# Side-chain replacements in an antibody Fv against Burkholderia LptE

The target was LptE from the Burkholderia cepacia complex, a lipoprotein involved in assembling lipopolysaccharide at the outer membrane. The site lay mostly on its beta strands, with contributions from nearby loops and a helix.

Target sequence: MTKEGRRFLTRALALAGIAISLSACGFKLRGQQNYVFKQLTIVGAEPSLAIRIKRFVEAGSDTRIVETIEDADAVLRISESRNQSVLARNSKSKNGTVQEYQLDYTMEYALTSADGTLLIAPSAIVLNRGMLYNTKYQAAKELEASLLYSNMQDDAASQIMRRFSTVHSLRPAPTEVQPSIAPLGPPAPPF

Starting Fv: VH: EVQLVESGGGLVKPGGSLRLSCAASGFAFEPPWMSWVRQTPEKRLEWVATISFLGLSIYFPDSVQGRFTISRDNAKNSLYLQMNSLRAEDTAVYYCAREGYHRYITVLDSWGQGTTVTVSS VL: DIVMTQTPLSLSVTPGQPASISCKSSQSLVDSNGDSLLNWYLQKPGQSPQLLIYLASNRASGVPDRFSGSGSGTDFTLKISRVEAEDVGVYYCLQQVQLPYTFGGGTKVEIK

Modelled complex:
């Protein structure tokens, strides 16, 4: 029974890791969610993000992702933007040896019914990650950046998904439209 | 259906300032980004500025960076271009353009009629 | 900056005959998803530009099927299978893969 002692220890560590990950990453417990919209189309998302949102939505609800606005009850409108900037330089030298980069990810989104009625007002999620200083390994740097952007896409998708359950009507009164949530920037549109 | 109408063009001396406006109708939340594109007297097209729907992403080419400012008022469906320190090479027809959704990207898919800016002594 | 080069600069076509316009970029226009972010526009005389083709080969809504785009990476072609009088104007390509967005110099199409 030499395997069982190791498996027991592995199981206990895995359960603790799962619990911590769920708390730290905002992972939702799986349960049936019943959104007021049953057929959702996604426009403006990169294919990798759209697939990820599809998986989350279809695994956790009776809502299905459809390909065209004509087939949809609601439309999730997304605009993604990426930027990379210098986070840190060598403080002793102005010749500028880069020590760390900041990767920025901005997602602006809105949710409308298929006829264009606003369900969630235009909102934004701004995320960033630090990345190790310039190395000799260009392929490893590109892979790390890709993984960090995918991580930020997951974080943003999770935040959007939490807002779907706040929508209670496909034809809300203006005061029932879910409000704009955005970091410091231009004022939210009046409603 | 989508209509974009620019205004505010005119004759201005080098070093002067001018504010362009664009009134949009026929859409509400469809495009996340709006742009300005200019056409020189030689018929070359040059991208001038882009602003995201909430204004959190704003971009300019080096040729106008620091001299031009872009803004929008979504309650009025209006886009603005503030042009300062104008130079002769800024002489062009200025188009307001929508970056509409086409699959996962935005594309300059609707253009206004343009407004003429002339910078000369 | 990505330099976009169009050839020819002008083109005179007998009505009903095909036309072909080339657009070449100084760098690859392929994005992380494998699509080429190249668009084609027509500016008819006295009008503003109008979208014909996006993502190298997709026709915009309302564009006749005699217009087709092809190519990937750095070499792109717009073809008009049978030129009509309403096709007269200046054709531009545009890359949107990176900022600054950059246009080709234009190709003027005229009827003989």
């Amino acid at each position: 029974m030499t395997k069982e002692g190791r498996r027991f220890l592995t199981r206990a560590l895995a359960l603790a890791g799962i619990a911590i990950s769920l708390s730290a990453c905002g992972f939702k417990l799986r349960g049936q969610q019943n959104y007021v919209f049953k057929q959702l189309t996604i426009v403006g998302a990169e294919p990798s993000l759209a697939i990820r949102i599809k998986r989350f939505v279809e695994a956790g609800s009776d809502t299905r992702i459809v390909e065209t606005i004509e087939d949809a009850d609601a439309v999730l409108r997304i605009s993604e933007s990426r930027n990379q900037s210098v986070l840190a330089r060598n403080s002793k030298s102005k010749n500028g040896t880069v020590q760390e980069y900041q990767l920025d990810y901005t997602m602006e989104y809105a949710l409308t019914s298929a006829d264009g009625t606003l369900l969630i007002a235009p909102s934004a999620i701004v995320l960033n990650r630090g990345m190790l200083y310039n190395t000799k390994y260009q392929a490893a740097k590109e892979l790390e950046a890709s993984l960090l952007y995918s991580n930020m896409q997951d974080d943003a998708a999770s935040q959007i998904m939490r807002r779907f359950s706040t929508v209670h009507s496909l034809r809300p009164a203006p005061t029932e439209v879910q409000p704009s949530i955005a970091p410091l920037g231009p004022p939210a549109p009046p409603f | 259906e989508v209509q974009l109408v620019e205004s505010g063009g005119g004759l201005v001396k080098p070093g002067g300032s001018l504010r362009l406006s664009c009134a949009a109708s026929g859409f509400a939340f469809e495009p996340p980004w709006m742009s300005w594109v200019r056409q020189t007297p030689e018929k070359r097209l040059e991208w001038v500025a882009t602003i995201s729907f909430l204004g959190l992403s704003i971009y300019f080419p080096d040729s106008v960076q620091g001299r031009f400012t872009i803004s929008r008022d979504n309650a009025k469906n209006s886009l603005y271009l503030q042009m300062n320190s104008l130079r002769a090479e800024d002489t062009a027809v200025y188009y307001c353009a929508r970056e509409g959704y086409h699959r996962y990207i935005t594309v300059l898919d609707s253009w206004g009629q343009g407004t003429t800016v002339t910078v000369s002594s | 900056d990505i330099v976009m080069t169009q050839t020819p600069l002008s083109l005179s076509v007998t009505p009903g005959q095909p036309a072909s316009i080339s657009c070449k970029s100084s760098q690859s226009l392929v994005d992380s998803n494998g699509d080429s972010l190249l668009n084609w526009y027509l500016q008819k005389p006295g009008q503003s530009p109008q979208l014909l083709i996006y993502l190298a080969s997709n026709r915009a809504s309302g564009v006749p099927d005699r217009f087709s785009g092809s190519g990937s990476g750095t070499d792109f072609t717009l073809k008009i299978s049978r030129v009509e009088a309403e096709d007269v104007g200046v054709y531009y390509c545009l890359q949107q893969v990176q900022l600054p967005y950059t246009f080709g110099g234009g190709t003027k199409v005229e009827i003989k």

All structures and binding effects here were computed, and none were measured. HC and LC mark the antibody's heavy and light chains, and numbering runs sequentially along each chain rather than by an antibody scheme.

In the starting model, HC Ser52, Phe53 and Leu54 of CDR-H2 hydrogen-bonded to target Glu108. HC Trp33 and Tyr59 bonded to target Ser79 and Ser81, respectively, while CDR-H3 lay around target Val43 and Gly44, and LC Asn33 rested on target Pro47. Each step was made from, and compared with, the best design so far, called the parent.

## Step 1: HC S57P

After S57P, the binder was predicted to bind far more loosely. HC Ser57 in CDR-H2 had only grazed target Ser81, Thr106 and Glu108, yet the proline variant could not be placed reliably. Proline removes a backbone NH and restricts the backbone angles, so it may have distorted the loop facing target Glu108.

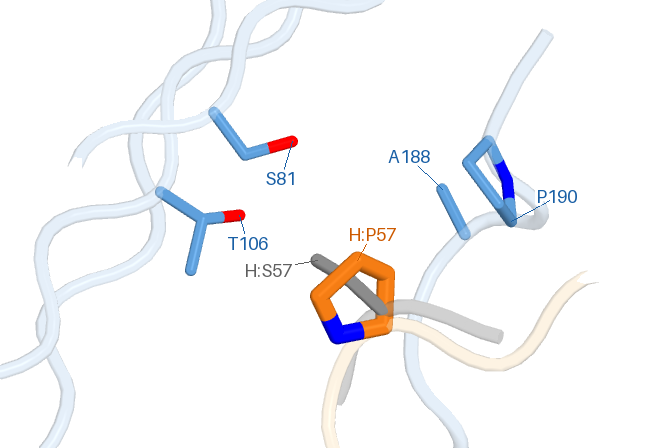
HC S57P with target Ser81, Thr106, Ala188 and Pro190, showing the old side chain in gray, the new one in orange and target residues in blue. Here and below, any dashes link polar atoms that lie close in one sampled model; only those that persist from model to model count as bonds in the text.

## Step 2: HC E30D

According to the prediction, the E30D variant bound worse than the parent. HC Glu30 in CDR-H1 had made glancing contact with target Arg77, and no dependable pose emerged with aspartate. The replacement kept the charge but removed a methylene, which suggests that reach mattered.

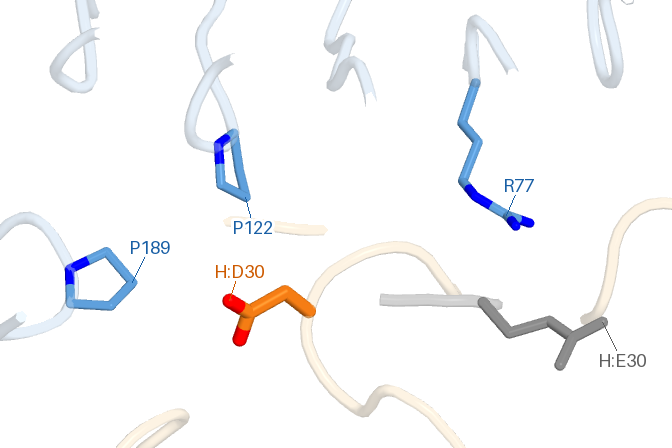
HC E30D laid onto the parent's pose, with target Arg77, Pro122 and Pro189.

## Step 3: HC Y59G

With Y59G, predicted binding weakened. HC Tyr59 in CDR-H2 had hydrogen-bonded to target Ser81, whereas the glycine variant's placement was uncertain. Removing the side chain presumably cost that bond and may also have loosened the local backbone.

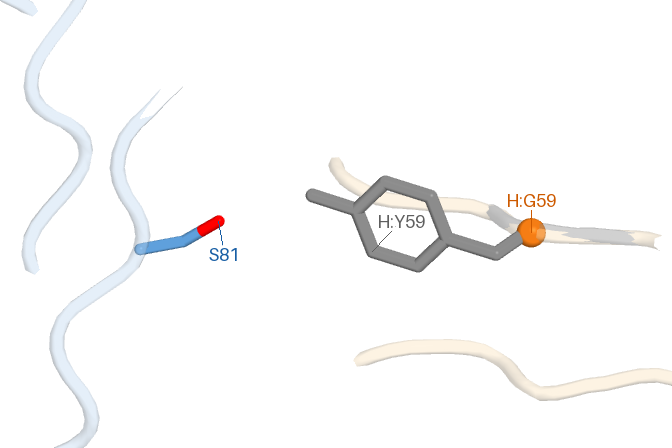
HC Y59G laid onto the parent's pose, with target Ser81.

## Step 4: HC S57I

After S57I, the binder was expected to bind far more tightly. Where serine had skimmed the surface, HC Ile57 packed against target Glu80, Ser81 and Thr106, and the pose shifted. Even polar residues offer carbon surfaces, such as threonine's methyl group, and isoleucine probably covered these better. Its beta branch also suits an extended backbone. S57I was carried forward.

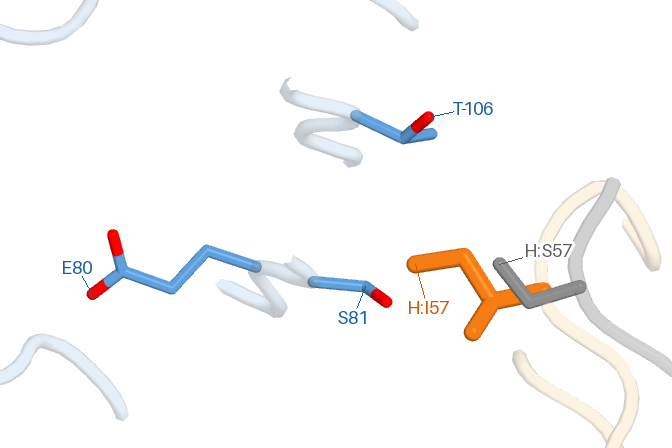
HC S57I with target Glu80, Ser81 and Thr106.

## Step 5: HC L54K/L56Y

The L54K/L56Y variant was predicted to bind far worse than the parent. Both CDR-H2 leucines had bonded to target Glu108 through their backbones, and HC Leu54 had also lain against target Glu108, Pro122 and Ser123. The variant gave no trustworthy pose. A lysine near a glutamate can look attractive, but partly burying its charge may have been costly, or the tyrosine may have crowded the loop. The two effects could not be separated.

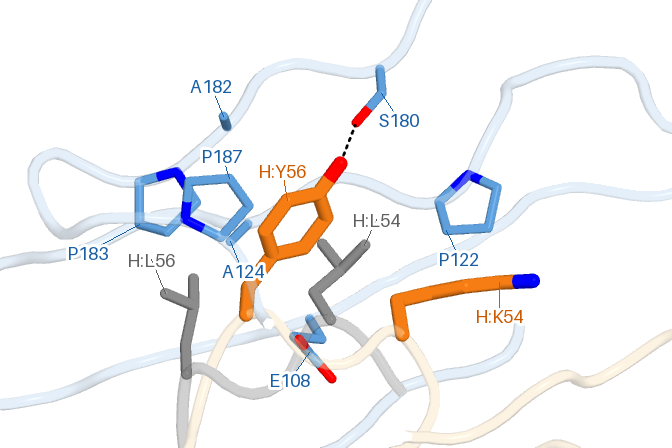
HC L54K/L56Y with target residues including Glu108, Pro122, Ala124 and Pro183.

## Step 6: HC L54I

With L54I, computed binding weakened. HC Ile54 kept the backbone bond to target Glu108 and leucine's packing partners, and even added target Ala124 in a shifted pose. The contacts therefore did not explain the loss. Branching closer to the backbone may have suited this part of the loop less well.

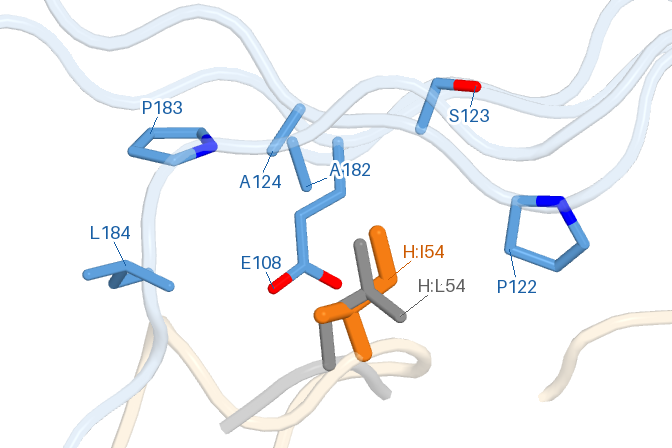
HC L54I with target residues including Glu108, Pro122, Ser123 and Ala124.

## Step 7: HC E30W/Y104V

After E30W/Y104V, the binder was modelled as binding more loosely. In the parent, HC Glu30 now formed a salt bridge with target Arg77. Tryptophan gave that up and lay against target Pro122 and Pro179. In CDR-H3, HC Val104 packed against target Val43, where tyrosine had only brushed target Gly44.

The pose moved, and HC Phe53 gained packing with target Glu108 and Tyr109. However, HC Ile57 left target Thr106, and hydrogen bonds were lost from HC Tyr59 to target Ser81 and from HC Tyr101 to the target Ile78 backbone. The new packing apparently did not repay these losses, though neither replacement could be blamed individually.

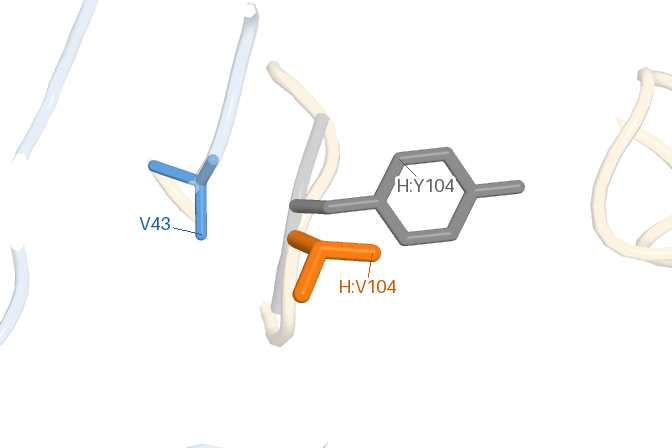
HC Y104V with target Val43, the parent laid onto the new pose.

## Step 8: HC I57L

According to the prediction, the I57L variant bound far worse than the parent. HC Leu57 retained target Ser81 and Thr106 but lost target Glu80, while the pose shifted and HC Phe53 gained packing with target Glu108. Leucine and isoleucine are equal in size and similarly hydrophobic, so shape was probably the difference.

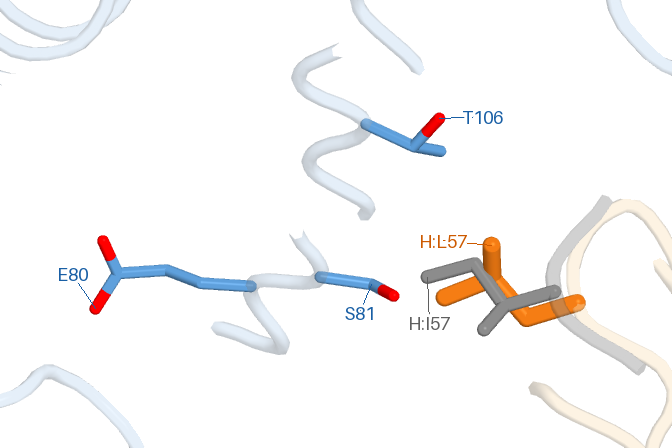
HC I57L with target Glu80, Ser81 and Thr106.

## Step 9: HC W33D

With W33D, predicted binding improved. HC Trp33 in CDR-H1 had both packed against and hydrogen-bonded to target Ser79. Aspartate, a good acceptor for a hydroxyl, kept a hydrogen bond with much less bulk.

The pose shifted, adding packing between HC Glu30 and target Pro122, HC Pro31 and target Ala110, and HC Phe53 and target Glu108. HC Tyr101 lost its bond to the target Ile78 backbone. Removing the indole may have let the neighboring loops settle more favorably. W33D joined S57I in the parent.

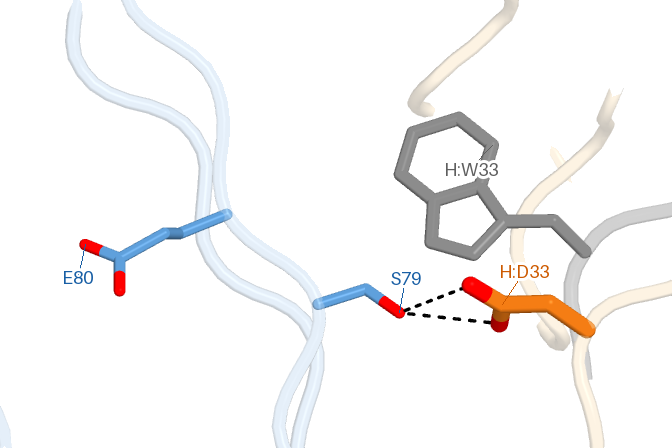
HC W33D with target Ser79 and Glu80.

## Step 10: HC Y104F

After Y104F, the binder was expected to bind about as before. HC Tyr104 had lightly touched target Ile42, Val43, Gly44 and Glu67, while phenylalanine made a backbone-to-backbone hydrogen bond with target Gly44. Such a bond needs no side-chain hydroxyl, and the hydroxyl seemed dispensable. The parent kept tyrosine.

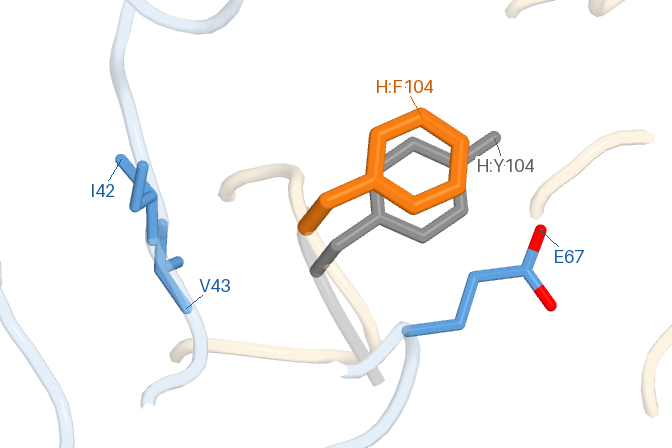
HC Y104F with target Ile42, Val43 and Glu67.

## Step 11: HC A28L/L56P

The A28L/L56P variant was computed to bind worse than the parent. HC Leu28 in CDR-H1 reached target Leu118, where alanine had made no consistent contact, and HC Leu54 picked up target Ala124. HC Pro56 still touched target Glu108 but lost leucine's backbone bond to it, along with the packing against target Thr106. HC Gly55 also lost its backbone bond to target Glu108.

Proline has no NH to offer a carboxylate, which makes it a plausible cause, although it was not tested alone.

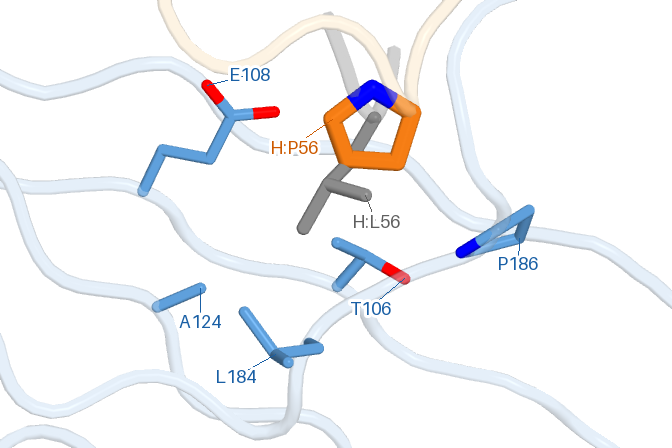
HC L56P with target Thr106, Glu108, Ala124, Leu184 and Pro186.

## Step 12: HC I57L on the Asp33 parent

With I57L in this background, modelled binding weakened. Both side chains packed against target Ser79, Glu80, Ser81 and Thr106, so the contacts gave no explanation. Leucine had now fallen short in two parents, consistent with a preference for isoleucine's beta-branched shape.

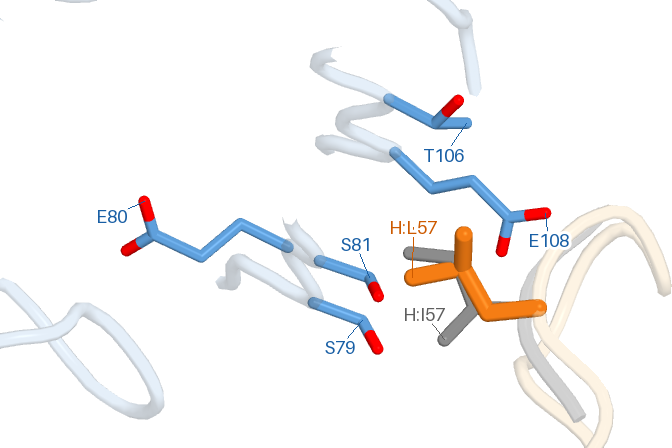
HC I57L with target Ser79, Glu80, Ser81, Thr106 and Glu108.

## Step 13: HC S52D

After S52D, the binder was predicted to bind far more loosely. HC Ser52 had hydrogen-bonded to target Glu108, and the variant had no convincing placement. Aspartate would put a negative charge beside that carboxylate in place of a hydrogen-bond donor, so repulsion was a likely cause. By contrast, the aspartate at HC position 33 had a neutral serine as its partner.

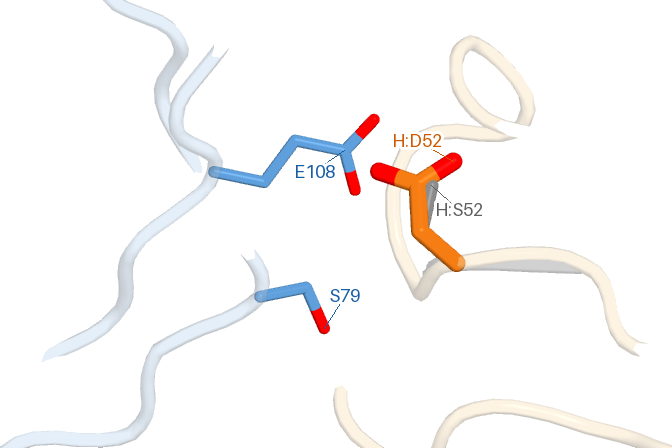
HC S52D laid onto the parent's pose, with target Ser79 and Glu108.

## Step 14: HC P31I/P32Y

According to the prediction, the P31I/P32Y variant bound better than the parent. In CDR-H1, HC Ile31 kept proline's packing against target Arg77 but not target Ala110. HC Tyr32 just reached target Arg77, where proline had lacked a steady contact.

Elsewhere, HC Phe53 gained target Arg77, HC Leu54 gained target Ala124, and LC Asn33 gained target Pro47. HC Tyr59 lost a bond to the target Glu80 backbone, and HC Arg103 lost a salt bridge with target Glu67. Replacing adjacent prolines may have relaxed the loop and improved packing more widely, but neither replacement could be credited alone. Both were carried forward.

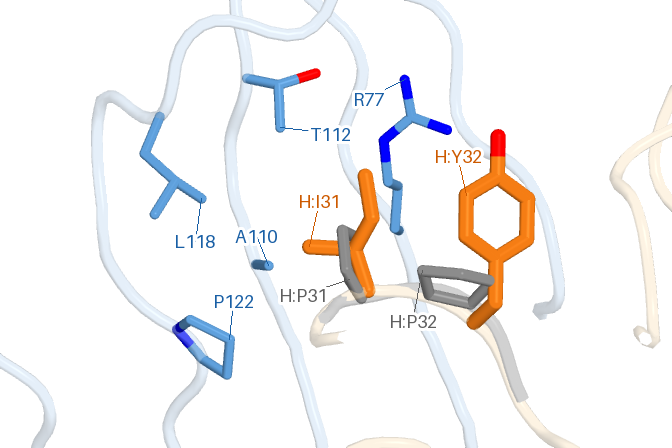
HC P31I/P32Y with target Arg77, Ala110, Thr112, Leu118 and Pro122.

## Step 15: HC Y101R

With Y101R, predicted binding held about steady. HC Arg101 in CDR-H3 kept tyrosine's packing against target Val43 and Arg77 and added target Val75, presumably using its long aliphatic stem. Salt bridges appeared from HC Asp33 to target Arg77 and from HC Arg103 to target Glu67. Meanwhile, HC Ile31 left target Arg77 and LC Asn33 left target Pro47. Gains and losses seemed to cancel, and tyrosine stayed.

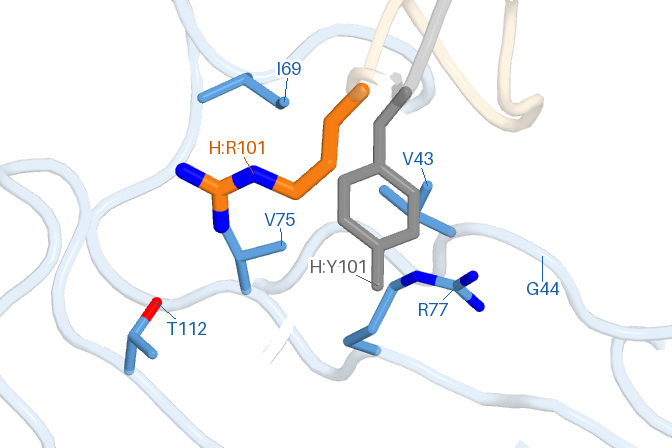
HC Y101R with target residues including Val43, Gly44, Val75 and Arg77.

## The resulting design

The best design carried HC P31I/P32Y/W33D/S57I. It was predicted to bind far better than the start, with a confidently modelled interface.

Final Fv: VH: EVQLVESGGGLVKPGGSLRLSCAASGFAFEIYDMSWVRQTPEKRLEWVATISFLGLIIYFPDSVQGRFTISRDNAKNSLYLQMNSLRAEDTAVYYCAREGYHRYITVLDSWGQGTTVTVSS VL: DIVMTQTPLSLSVTPGQPASISCKSSQSLVDSNGDSLLNWYLQKPGQSPQLLIYLASNRASGVPDRFSGSGSGTDFTLKISRVEAEDVGVYYCLQQVQLPYTFGGGTKVEIK

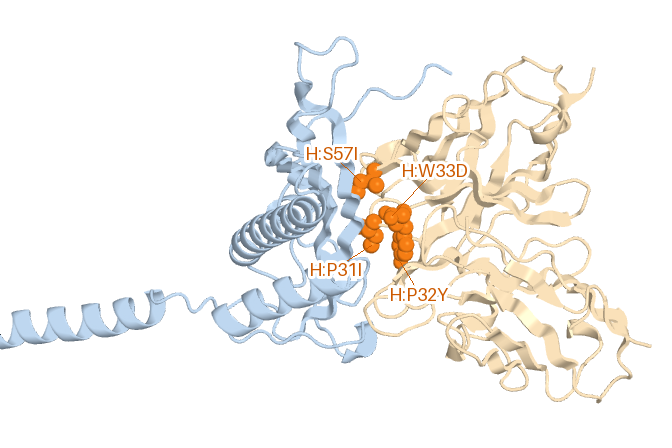
The whole final complex, with the target in pale blue, the binder in pale orange and side chains that differ from the start as orange spheres.

## What this target wants from a binder

The predictions favored an interface built around CDR-H2 and target Glu108, with hydrogen bonds from HC Ser52 and the backbone of HC Phe53 through Leu56. Around that polar center, they favored hydrophobic side chains of particular shapes: leucine at HC 54 against target Pro122 to Ala124, and isoleucine at HC 57 against target Ser79 to Ser81 and Thr106. HC Tyr59, which bonded to target Ser81, was worth keeping.

In CDR-H1, they favored glutamate at HC 30, the isoleucine and tyrosine pair over prolines at HC 31 and 32, and a compact aspartate at HC 33 facing target Ser79. CDR-H3 appeared more tolerant, accepting arginine at HC 101 or phenylalanine at HC 104 without a clear gain.

The predictions argued against an acid at HC 52, proline in this stretch of CDR-H2, and shortening HC Glu30 or Tyr59. They also argued against treating leucine and isoleucine as interchangeable, since HC positions 54 and 57 preferred opposite isomers.